Researcher: The target is the sulfur carrier protein ThiS from Leptospirillum: MPGLKIFNPEKEGGILVVIVFVNGEKQELPASSTVQSASEYLGISGKHLVAELNLEILPRDIWSEKKLADGDHLEFIGFVGGGRQES

The starting nanobody is: EVQVVESGGGLVQPGGSLRLSCAASGFTFTPSSSLVAWYRQAPGNQHERVAIILEDGSTAYPDSVKGRFTISRDNAKNTGYLQMNSLKSEDTAVYYCARLYYNSGLGVDKVYWGQGTQVTVSS

Here is the predicted structure of the unmutated complex.
């Protein structure tokens, strides 16, 4: 099958990723991603955005220190996605 | 001191209805807006969110309760509600209200939990 790619982190400049499910969709994020950096990377914003990580609501002030791990389930509620406007 | 109190739980037969209330009081400041979320936890299970109502009034529900549960709020009374219809035995759980408040306008600032109210669906 010619479409199958063998992933090798060393061939991609040594950059590692973390696999996270964001709003039910699989995302490949940089390995050092936090809840805050994930929202920025994916263009998710909202005035009163709510984040829920693995069934726990996270107050906004801890998003920048909460690191993501492979298999994490992250849900953003109240977002304006897809690079839409910010308030 | 902020208090969040759930009420309206009880014993009901399958197919029945209950309306839960979530009153909040004791704020030393006037929040500009609040979100209401309802969670439930049955013994031996992880908790799950069954409803949330956002600042703009939009709502979200998991598939397990969609079409059967309706969240609402009355901001003047600082009270949230969960209307539960067509109840099933699988809905048996302790239901917790979470009140999410903005103090600075930069996102959810504080989360206050009630003590929970038991809902039992049994024939």
């Amino acid at each position: 099958m010619p479409g199958l790619k063998i992933f090798n982190p060393e061939k991609e400049g040594g950059i590692l990723v973390v696999i996270v499910f964001v709003n039910g969709e699989k995302q490949e994020l940089p390995a050092s991603s936090t809840v805050q950096s994930a929202s920025e990377y994916l263009g998710i914003s909202g005035k009163h955005l709510v984040a829920e990580l693995n069934l726990e609501i996270l107050p906004r002030d801890i998003w920048s220190e909460k690191k993501l791990a492979d298999g994490d389930h992250l849900e953003f509620i109240g977002f304006v996605g897809g690079g839409r406007q910010e308030s | 001191e902020v208090q969040v109190v759930e009420s309206g739980g009880g014993l009901v037969q399958p197919g029945g209805s209950l309306r839960l209330s979530c009153a909040a009081s004791g704020f030393t400041f006037t929040p500009s807006s609040s979100l209401v979320a309802w969670y439930r936890q049955a013994p031996g299970n992880q908790h799950e969110r069954v409803a949330i109502i956002l600042e703009d009034g939009s709502t979200a529900y998991p598939d397990s309760v969609k079409g059967r549960f309706t969240i609402s709020r009355d901001n003047a009374k600082n009270t949230g509600y969960l209307q539960m219809n067509s109840l099933k035995s699988e809905d048996t759980a302790v239901y917790y209200c979470a009140r999410l408040y903005y103090n600075s306008g930069l996102g959810v600032d504080k989360v206050y939990w009630g003590q929970g109210t038991q809902v039992t669906v049994s024939s």

Modeller: All structures and binding outcomes here are computed, not measured.

Researcher: What would you expect L54P+L100M+D109V, numbered sequentially along the nanobody, to do to binding?

Modeller: Probably weaken it. Proline restricts the CDR2 backbone, while CDR3 gains a flexible methionine and loses a charge. Neither this mutant nor the start has a reliable placement on the target, so contacts cannot explain the drop.

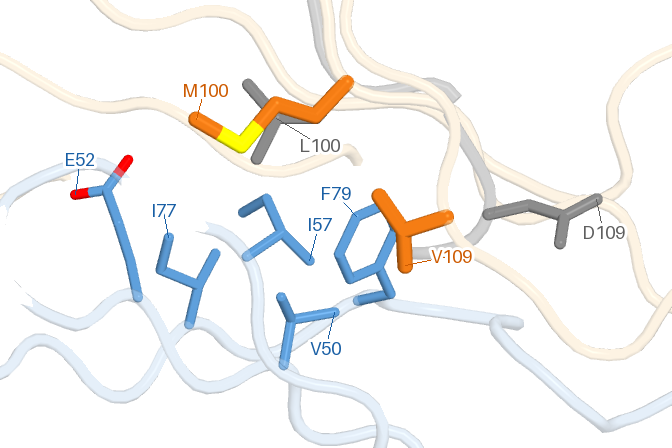
L100M and D109V near target Val50, Glu52, Ile57, Ile77 and Phe79, with the old binder overlaid on the new pose (old side chains gray, new orange, target blue). The close-ups each come from a single predicted structure, whose polar contacts are dashed; a bond that most other predictions lack is treated as absent in the text.

Researcher: What is the expected outcome of L35T+L54R+V108W?

Modeller: Probably diminished binding. Leucines in CDR1 and CDR2 become polar or charged, and CDR3 gains a bulky ring. Losing the leucines' hydrophobic surface may hurt, but the pose remains uncertain.

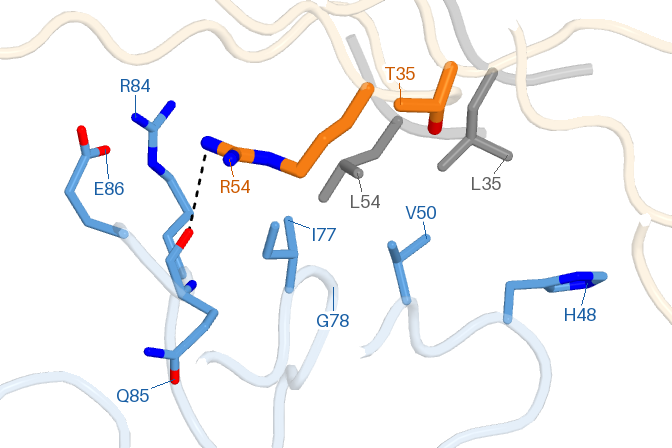
L54R and L35T with target His48, Val50, Ile77, Gly78, Arg84, Gln85 and Glu86.

Researcher: Does the L100F mutant bind more tightly than the start?

Modeller: No, predicted binding is weaker. This CDR3 position stays hydrophobic but becomes larger and aromatic, and no dependable pose shows why that costs anything.

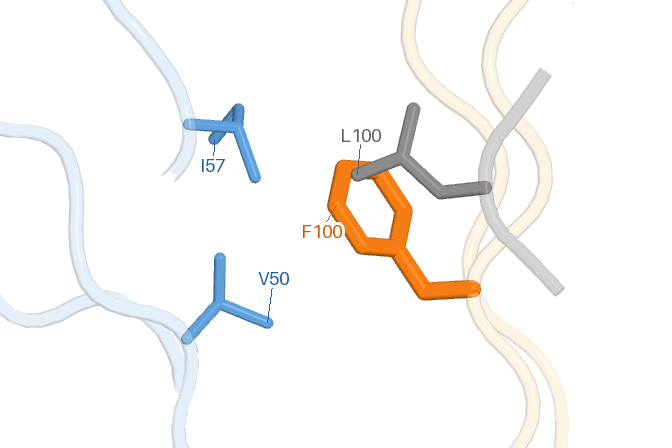
L100F with target Val50 and Ile57.

Researcher: Tell me if L100P+Y101G+L106Y compromises binding.

Modeller: Yes, it is predicted to. A rigid proline beside a flexible glycine could reshape CDR3, though the placement is unresolved and the new tyrosine may also contribute.

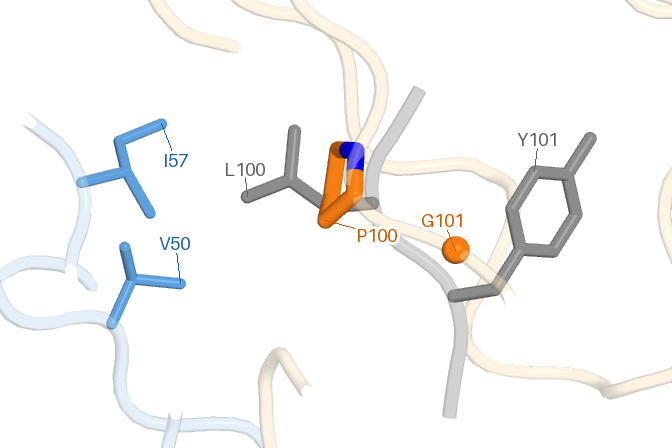
L100P and Y101G with target Val50 and Ile57.

Researcher: What would you expect from I52F?

Modeller: Probably weaker binding. An aromatic ring replaces a branched side chain in CDR2, and the nanobody still finds no clear position.

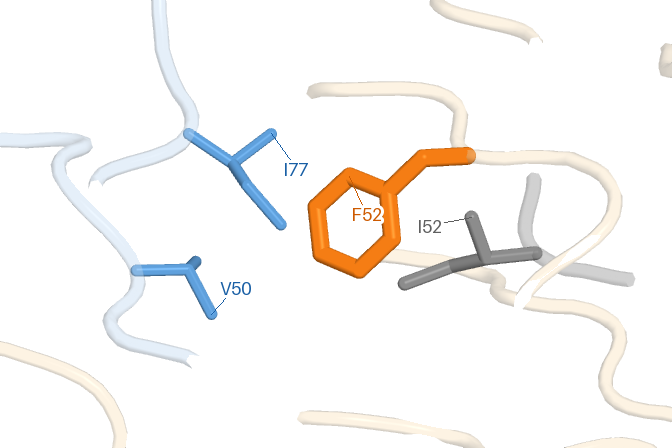
I52F with target Val50 and Ile77.

Researcher: What is the expected outcome of E55M+Y102T+G107E?

Modeller: Probably reduced binding. CDR2 loses an acid, while CDR3 loses a ring and trades a glycine for an acid. The modelled complex is too uncertain to suggest a cause.

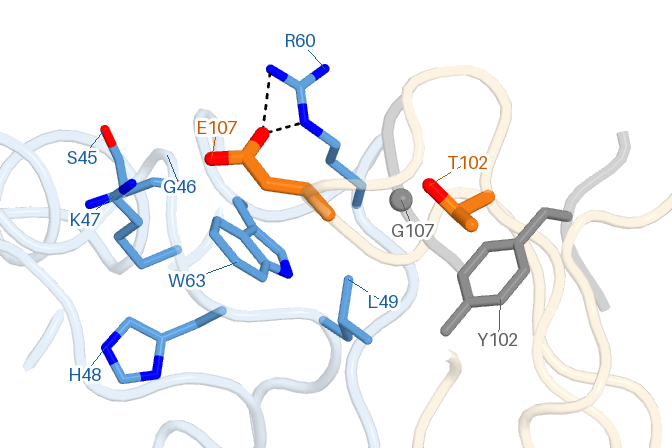
G107E and Y102T with target Ser45 through Leu49, Arg60 and Trp63.

Researcher: Does S33N tighten binding?

Modeller: No, predicted binding is essentially unchanged. One small polar residue replaces another in CDR1 without settling the pose. The start remains the best design so far.

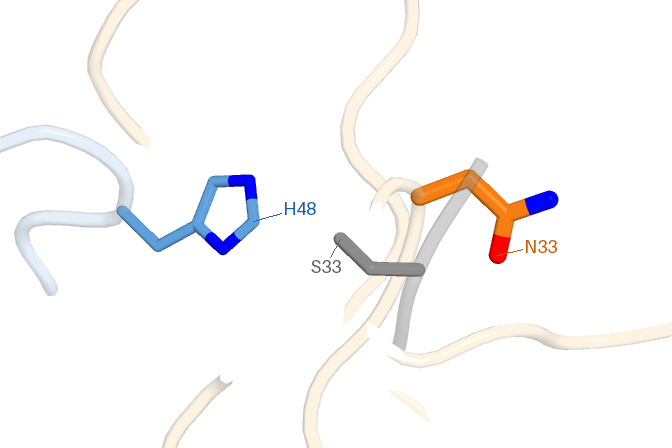
S33N with target His48.

Researcher: Tell me if A60Y compromises binding.

Modeller: It doesn't; predicted binding is far stronger. With alanine at this CDR2 position the placement is uncertain, whereas Tyr60 rests against target Ile77 and Gly78 in a well-defined pose. The ring plausibly covers the isoleucine and the exposed glycine backbone, which a methyl group could hardly do. A60Y is carried forward.

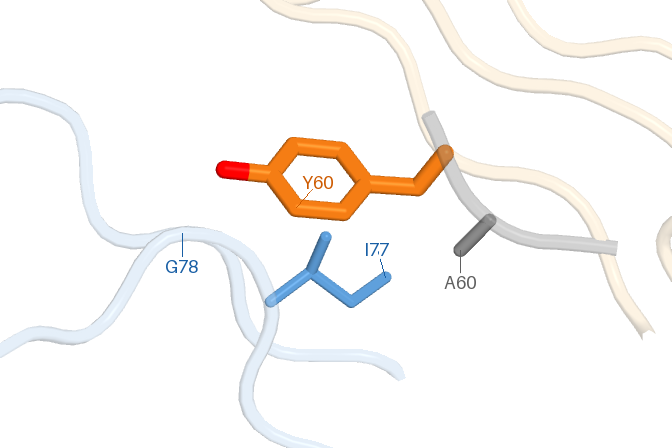
A60Y with target Ile77 and Gly78.

Researcher: What would you expect D109I to do to that design?

Modeller: Probably weaken binding greatly. Binder Asp109 lies against target Pro59 and makes a backbone hydrogen bond to target Asp61, despite their like charges. Isoleucine removes that repulsion, yet the pose becomes unreliable. Perhaps aspartate supports the loop shape that the bond needs.

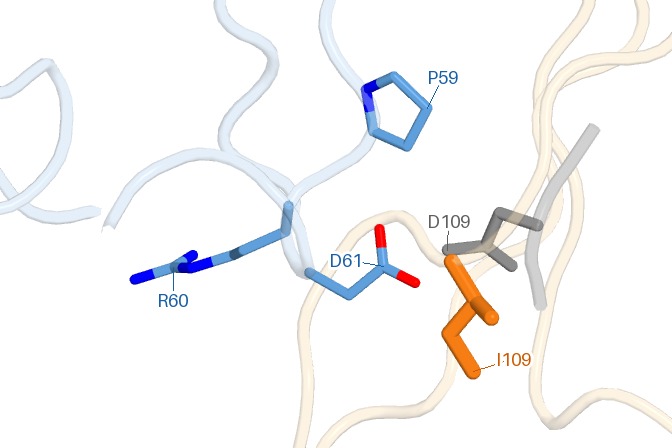
D109I with target Pro59, Arg60 and Asp61.

Researcher: What is the expected outcome of I52V+D56S+G107I?

Modeller: Probably much diminished binding. Beforehand, binder Ile52 meets target Ile77, binder Asp56 meets target His48, and binder Gly107 grazes target Asp61. Afterwards no pose is trustworthy. Shortened side chains or a stiffer CDR3 could be responsible.

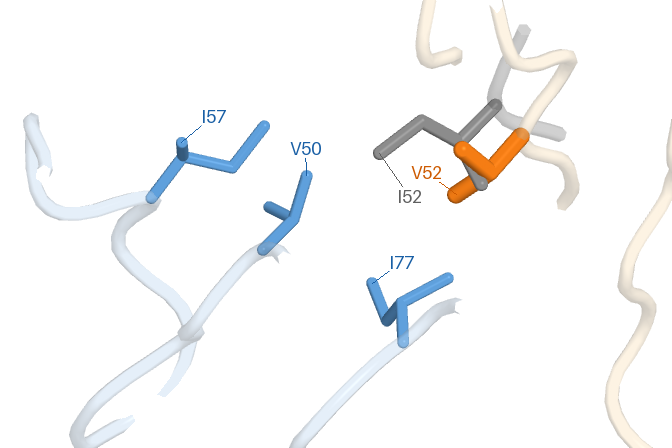
I52V with target Val50, Ile57 and Ile77.

Researcher: Does the Y60G mutant bind more tightly than the best design so far?

Modeller: No, predicted binding is far weaker. Glycine removes the ring covering target Ile77 and Gly78, and the defined pose disappears. Like alanine, it seems too small.

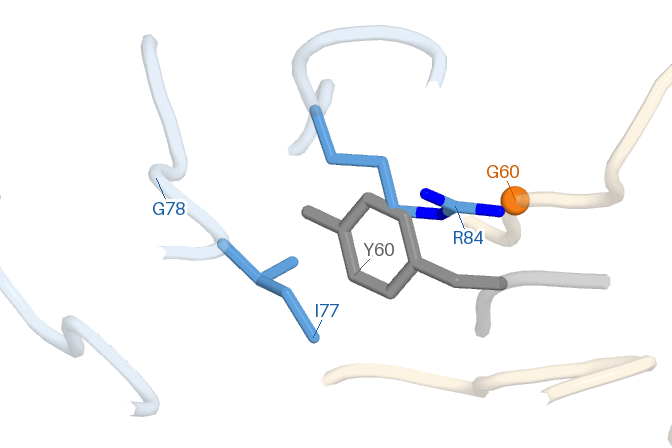
Y60G with target Ile77, Gly78 and Arg84.

Researcher: Tell me if Y60W compromises binding.

Modeller: Yes, severely in the prediction, and the placement is again uncertain. An aromatic ring alone apparently does not satisfy target Ile77 and Gly78. Tryptophan may be too broad, or tyrosine's hydroxyl may matter, although no hydrogen bond to the target shows that.

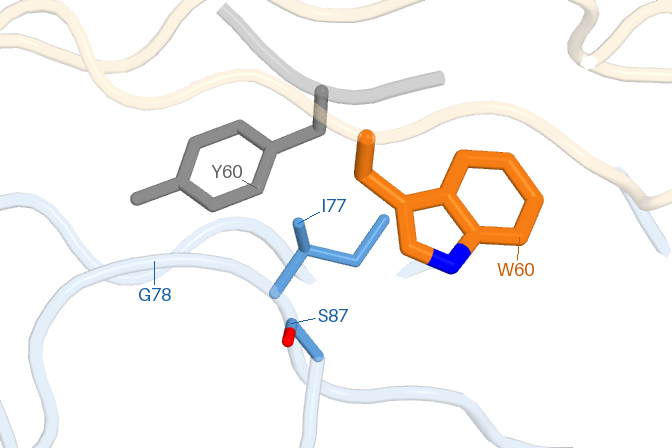
Y60W with target Ile77, Gly78 and Ser87.

Researcher: What would you expect from I52W?

Modeller: Probably much weaker binding. Tryptophan keeps isoleucine's contact with target Ile77 and reaches target Val50, but the nanobody shifts. Binder Ser33 gains a hydrogen bond to target His48, and binder Leu100 meets target Val50 and Ile57. Meanwhile binder Leu35, Asp56 and Val108 leave target Val50, His48 and Asp61, respectively. The bulk seems to force a poorer overall fit despite the new contacts.

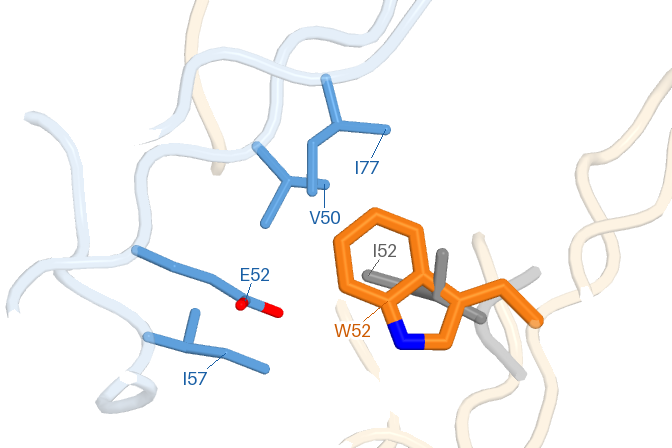
I52W with target Val50, Glu52, Ile57 and Ile77.

Researcher: What is the expected outcome of I52V alone?

Modeller: Probably greatly diminished binding. Valine still touches target Ile77, but binder Asp109 moves away from target Asp61, losing the backbone hydrogen bond. Isoleucine's extra carbon may help seat the whole nanobody. This mutation could also account for the earlier I52V+D56S+G107I result, though its companions are not cleared.

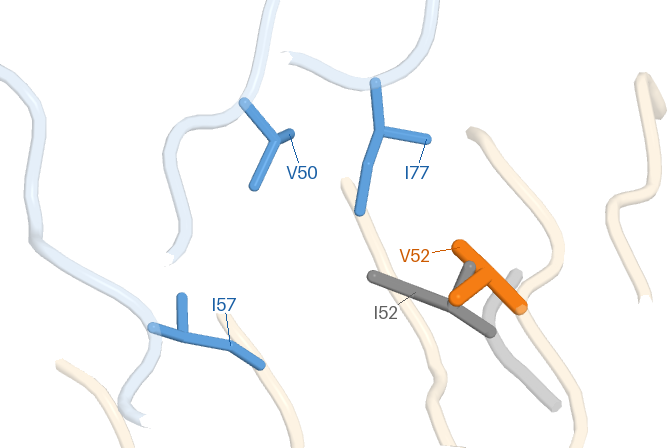
I52V with target Val50, Ile57 and Ile77.

Researcher: Does L100I+V108R+V111L bind more tightly than the best design so far?

Modeller: Yes, it is predicted to. Binder Leu100 has no stable partner, whereas Ile100 nestles against target Ile57 and Pro59. Binder Arg108 forms a salt bridge with target Asp61, which valine only touches. Binder Leu111 keeps valine's contact with target Pro59 but not Ile57.

Elsewhere, binder Ile52 reaches target Val50, binder Tyr102 meets target Arg60, and binder Asp109 gains a hydrogen bond to the backbone of target Asp61. Both hydrophobic fit and charge pairing plausibly help, but no single mutation can take the credit. All three are carried forward.

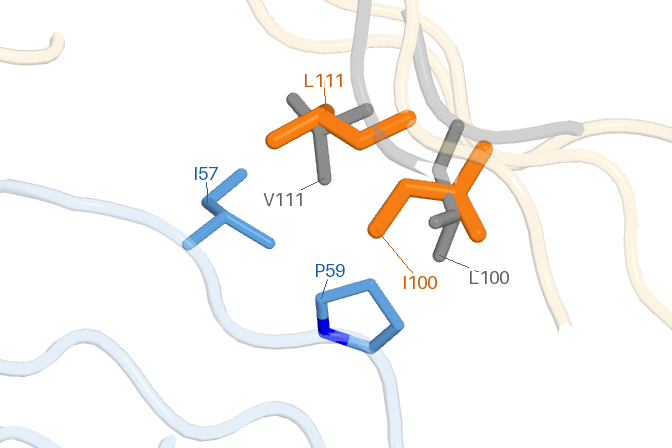
V111L and L100I with target Ile57 and Pro59.

Researcher: Tell me if S104E compromises binding.

Modeller: It doesn't; it strengthens predicted binding. Neither serine nor glutamate at this CDR3 position touches the target consistently. Binder Leu54 trades target His48 for Val50, and binder Arg108 gains contact with target Ile62. Binder Ile52 leaves target Val50, and binder Glu55 loses its salt bridge to target Arg60. These exchanges do not clearly explain the gain. S104E is carried forward.

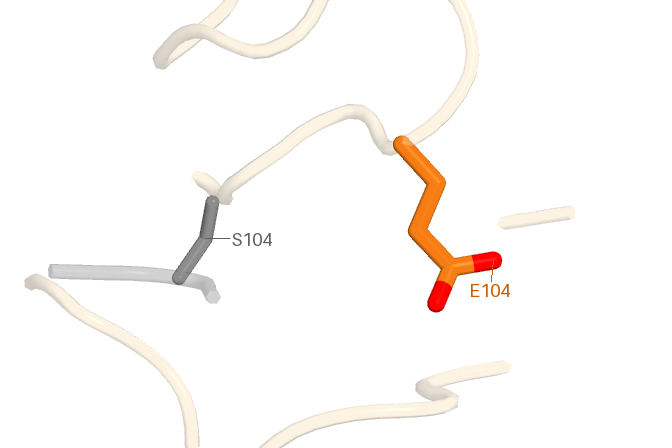
S104E, with the old binder overlaid on the new pose and no target residue close enough to draw.

Researcher: What would you expect K110L to do?

Modeller: Probably weaken binding sharply. Binder Lys110 only brushes target Pro59, and leucine makes no lasting contact. Binder Leu54 and Glu55 gain contacts with target His48, as does binder Leu111 with target Pro59. However, binder Arg108 loses target Ile62 and its salt bridge to target Glu65, and binder Asp109 leaves target Pro59. Lysine may therefore help position its CDR3 neighbours.

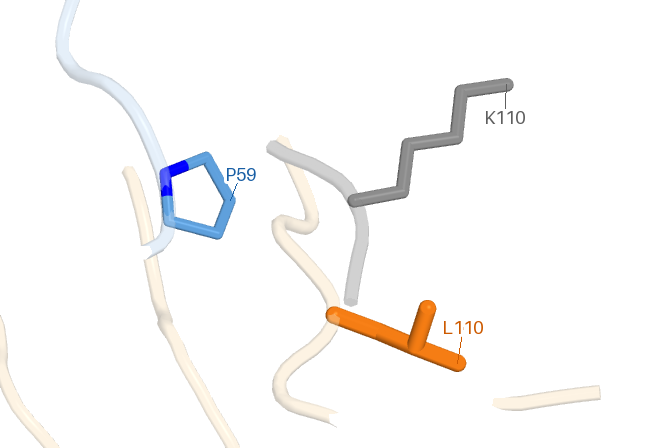
K110L with target Pro59.

Researcher: What is the expected outcome of L111E?

Modeller: Probably far weaker binding. In the best design so far, binder Leu111 lies against target Ile57; with glutamate there is no reliable pose. Burying a charge against that hydrophobic side chain is likely to be costly.

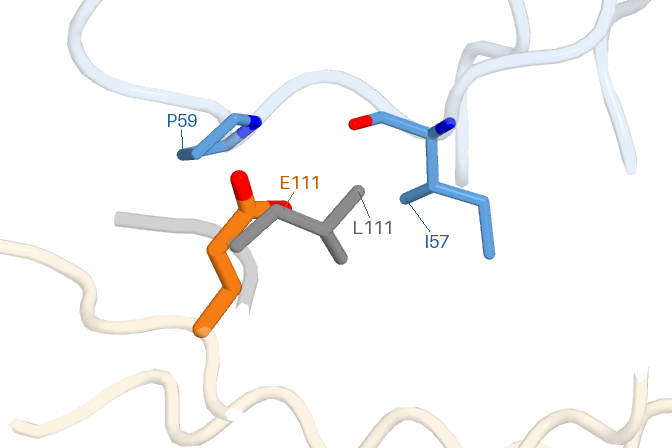
L111E with target Ile57 and Pro59.

Researcher: Which design ranks best overall?

Modeller: The one carrying A60Y+L100I+S104E+V108R+V111L, with a confidently modelled interface and far better predicted binding than the start: EVQVVESGGGLVQPGGSLRLSCAASGFTFTPSSSLVAWYRQAPGNQHERVAIILEDGSTYYPDSVKGRFTISRDNAKNTGYLQMNSLKSEDTAVYYCARIYYNEGLGRDKLYWGQGTQVTVSS

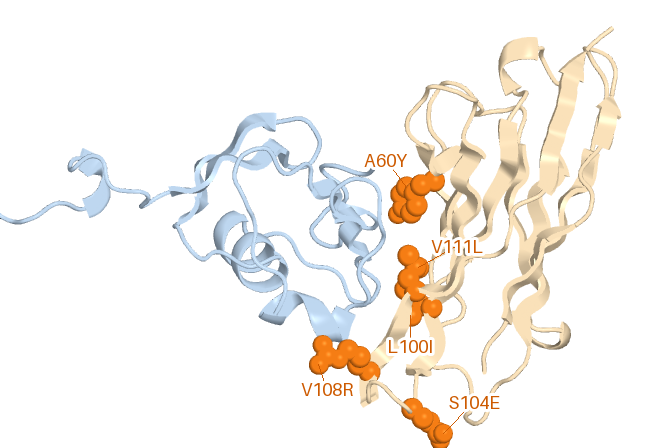
The final complex, with the target pale blue, the binder pale orange and side chains that differ from the start as orange spheres.

Researcher: What does this target want from a binder?

Modeller: The predictions favor closely fitted cover for its hydrophobic surface. Binder Tyr60 covers target Ile77 and Gly78, binder Ile52 also meets Ile77, and binder Leu35 and Leu54 cover target Val50. In CDR3, aliphatic Ile100 and Leu111 meet target Pro59 and Ile57, respectively.

Around that patch they favor polar partners: binder Arg108 for target Glu65, and binder Asp109 with its backbone hydrogen bond to target Asp61. The framework contributes too, though no mutant tests it: binder Tyr39 and Arg49 engage target Glu52, and binder Gln46 and His47 meet target Leu55. Binder Glu104 and Lys110 are favored despite little direct contact.

The predictions argue against shrinking or enlarging binder Ile52 or Tyr60, making Asp109 or Lys110 hydrophobic, and replacing Leu111 with an acid.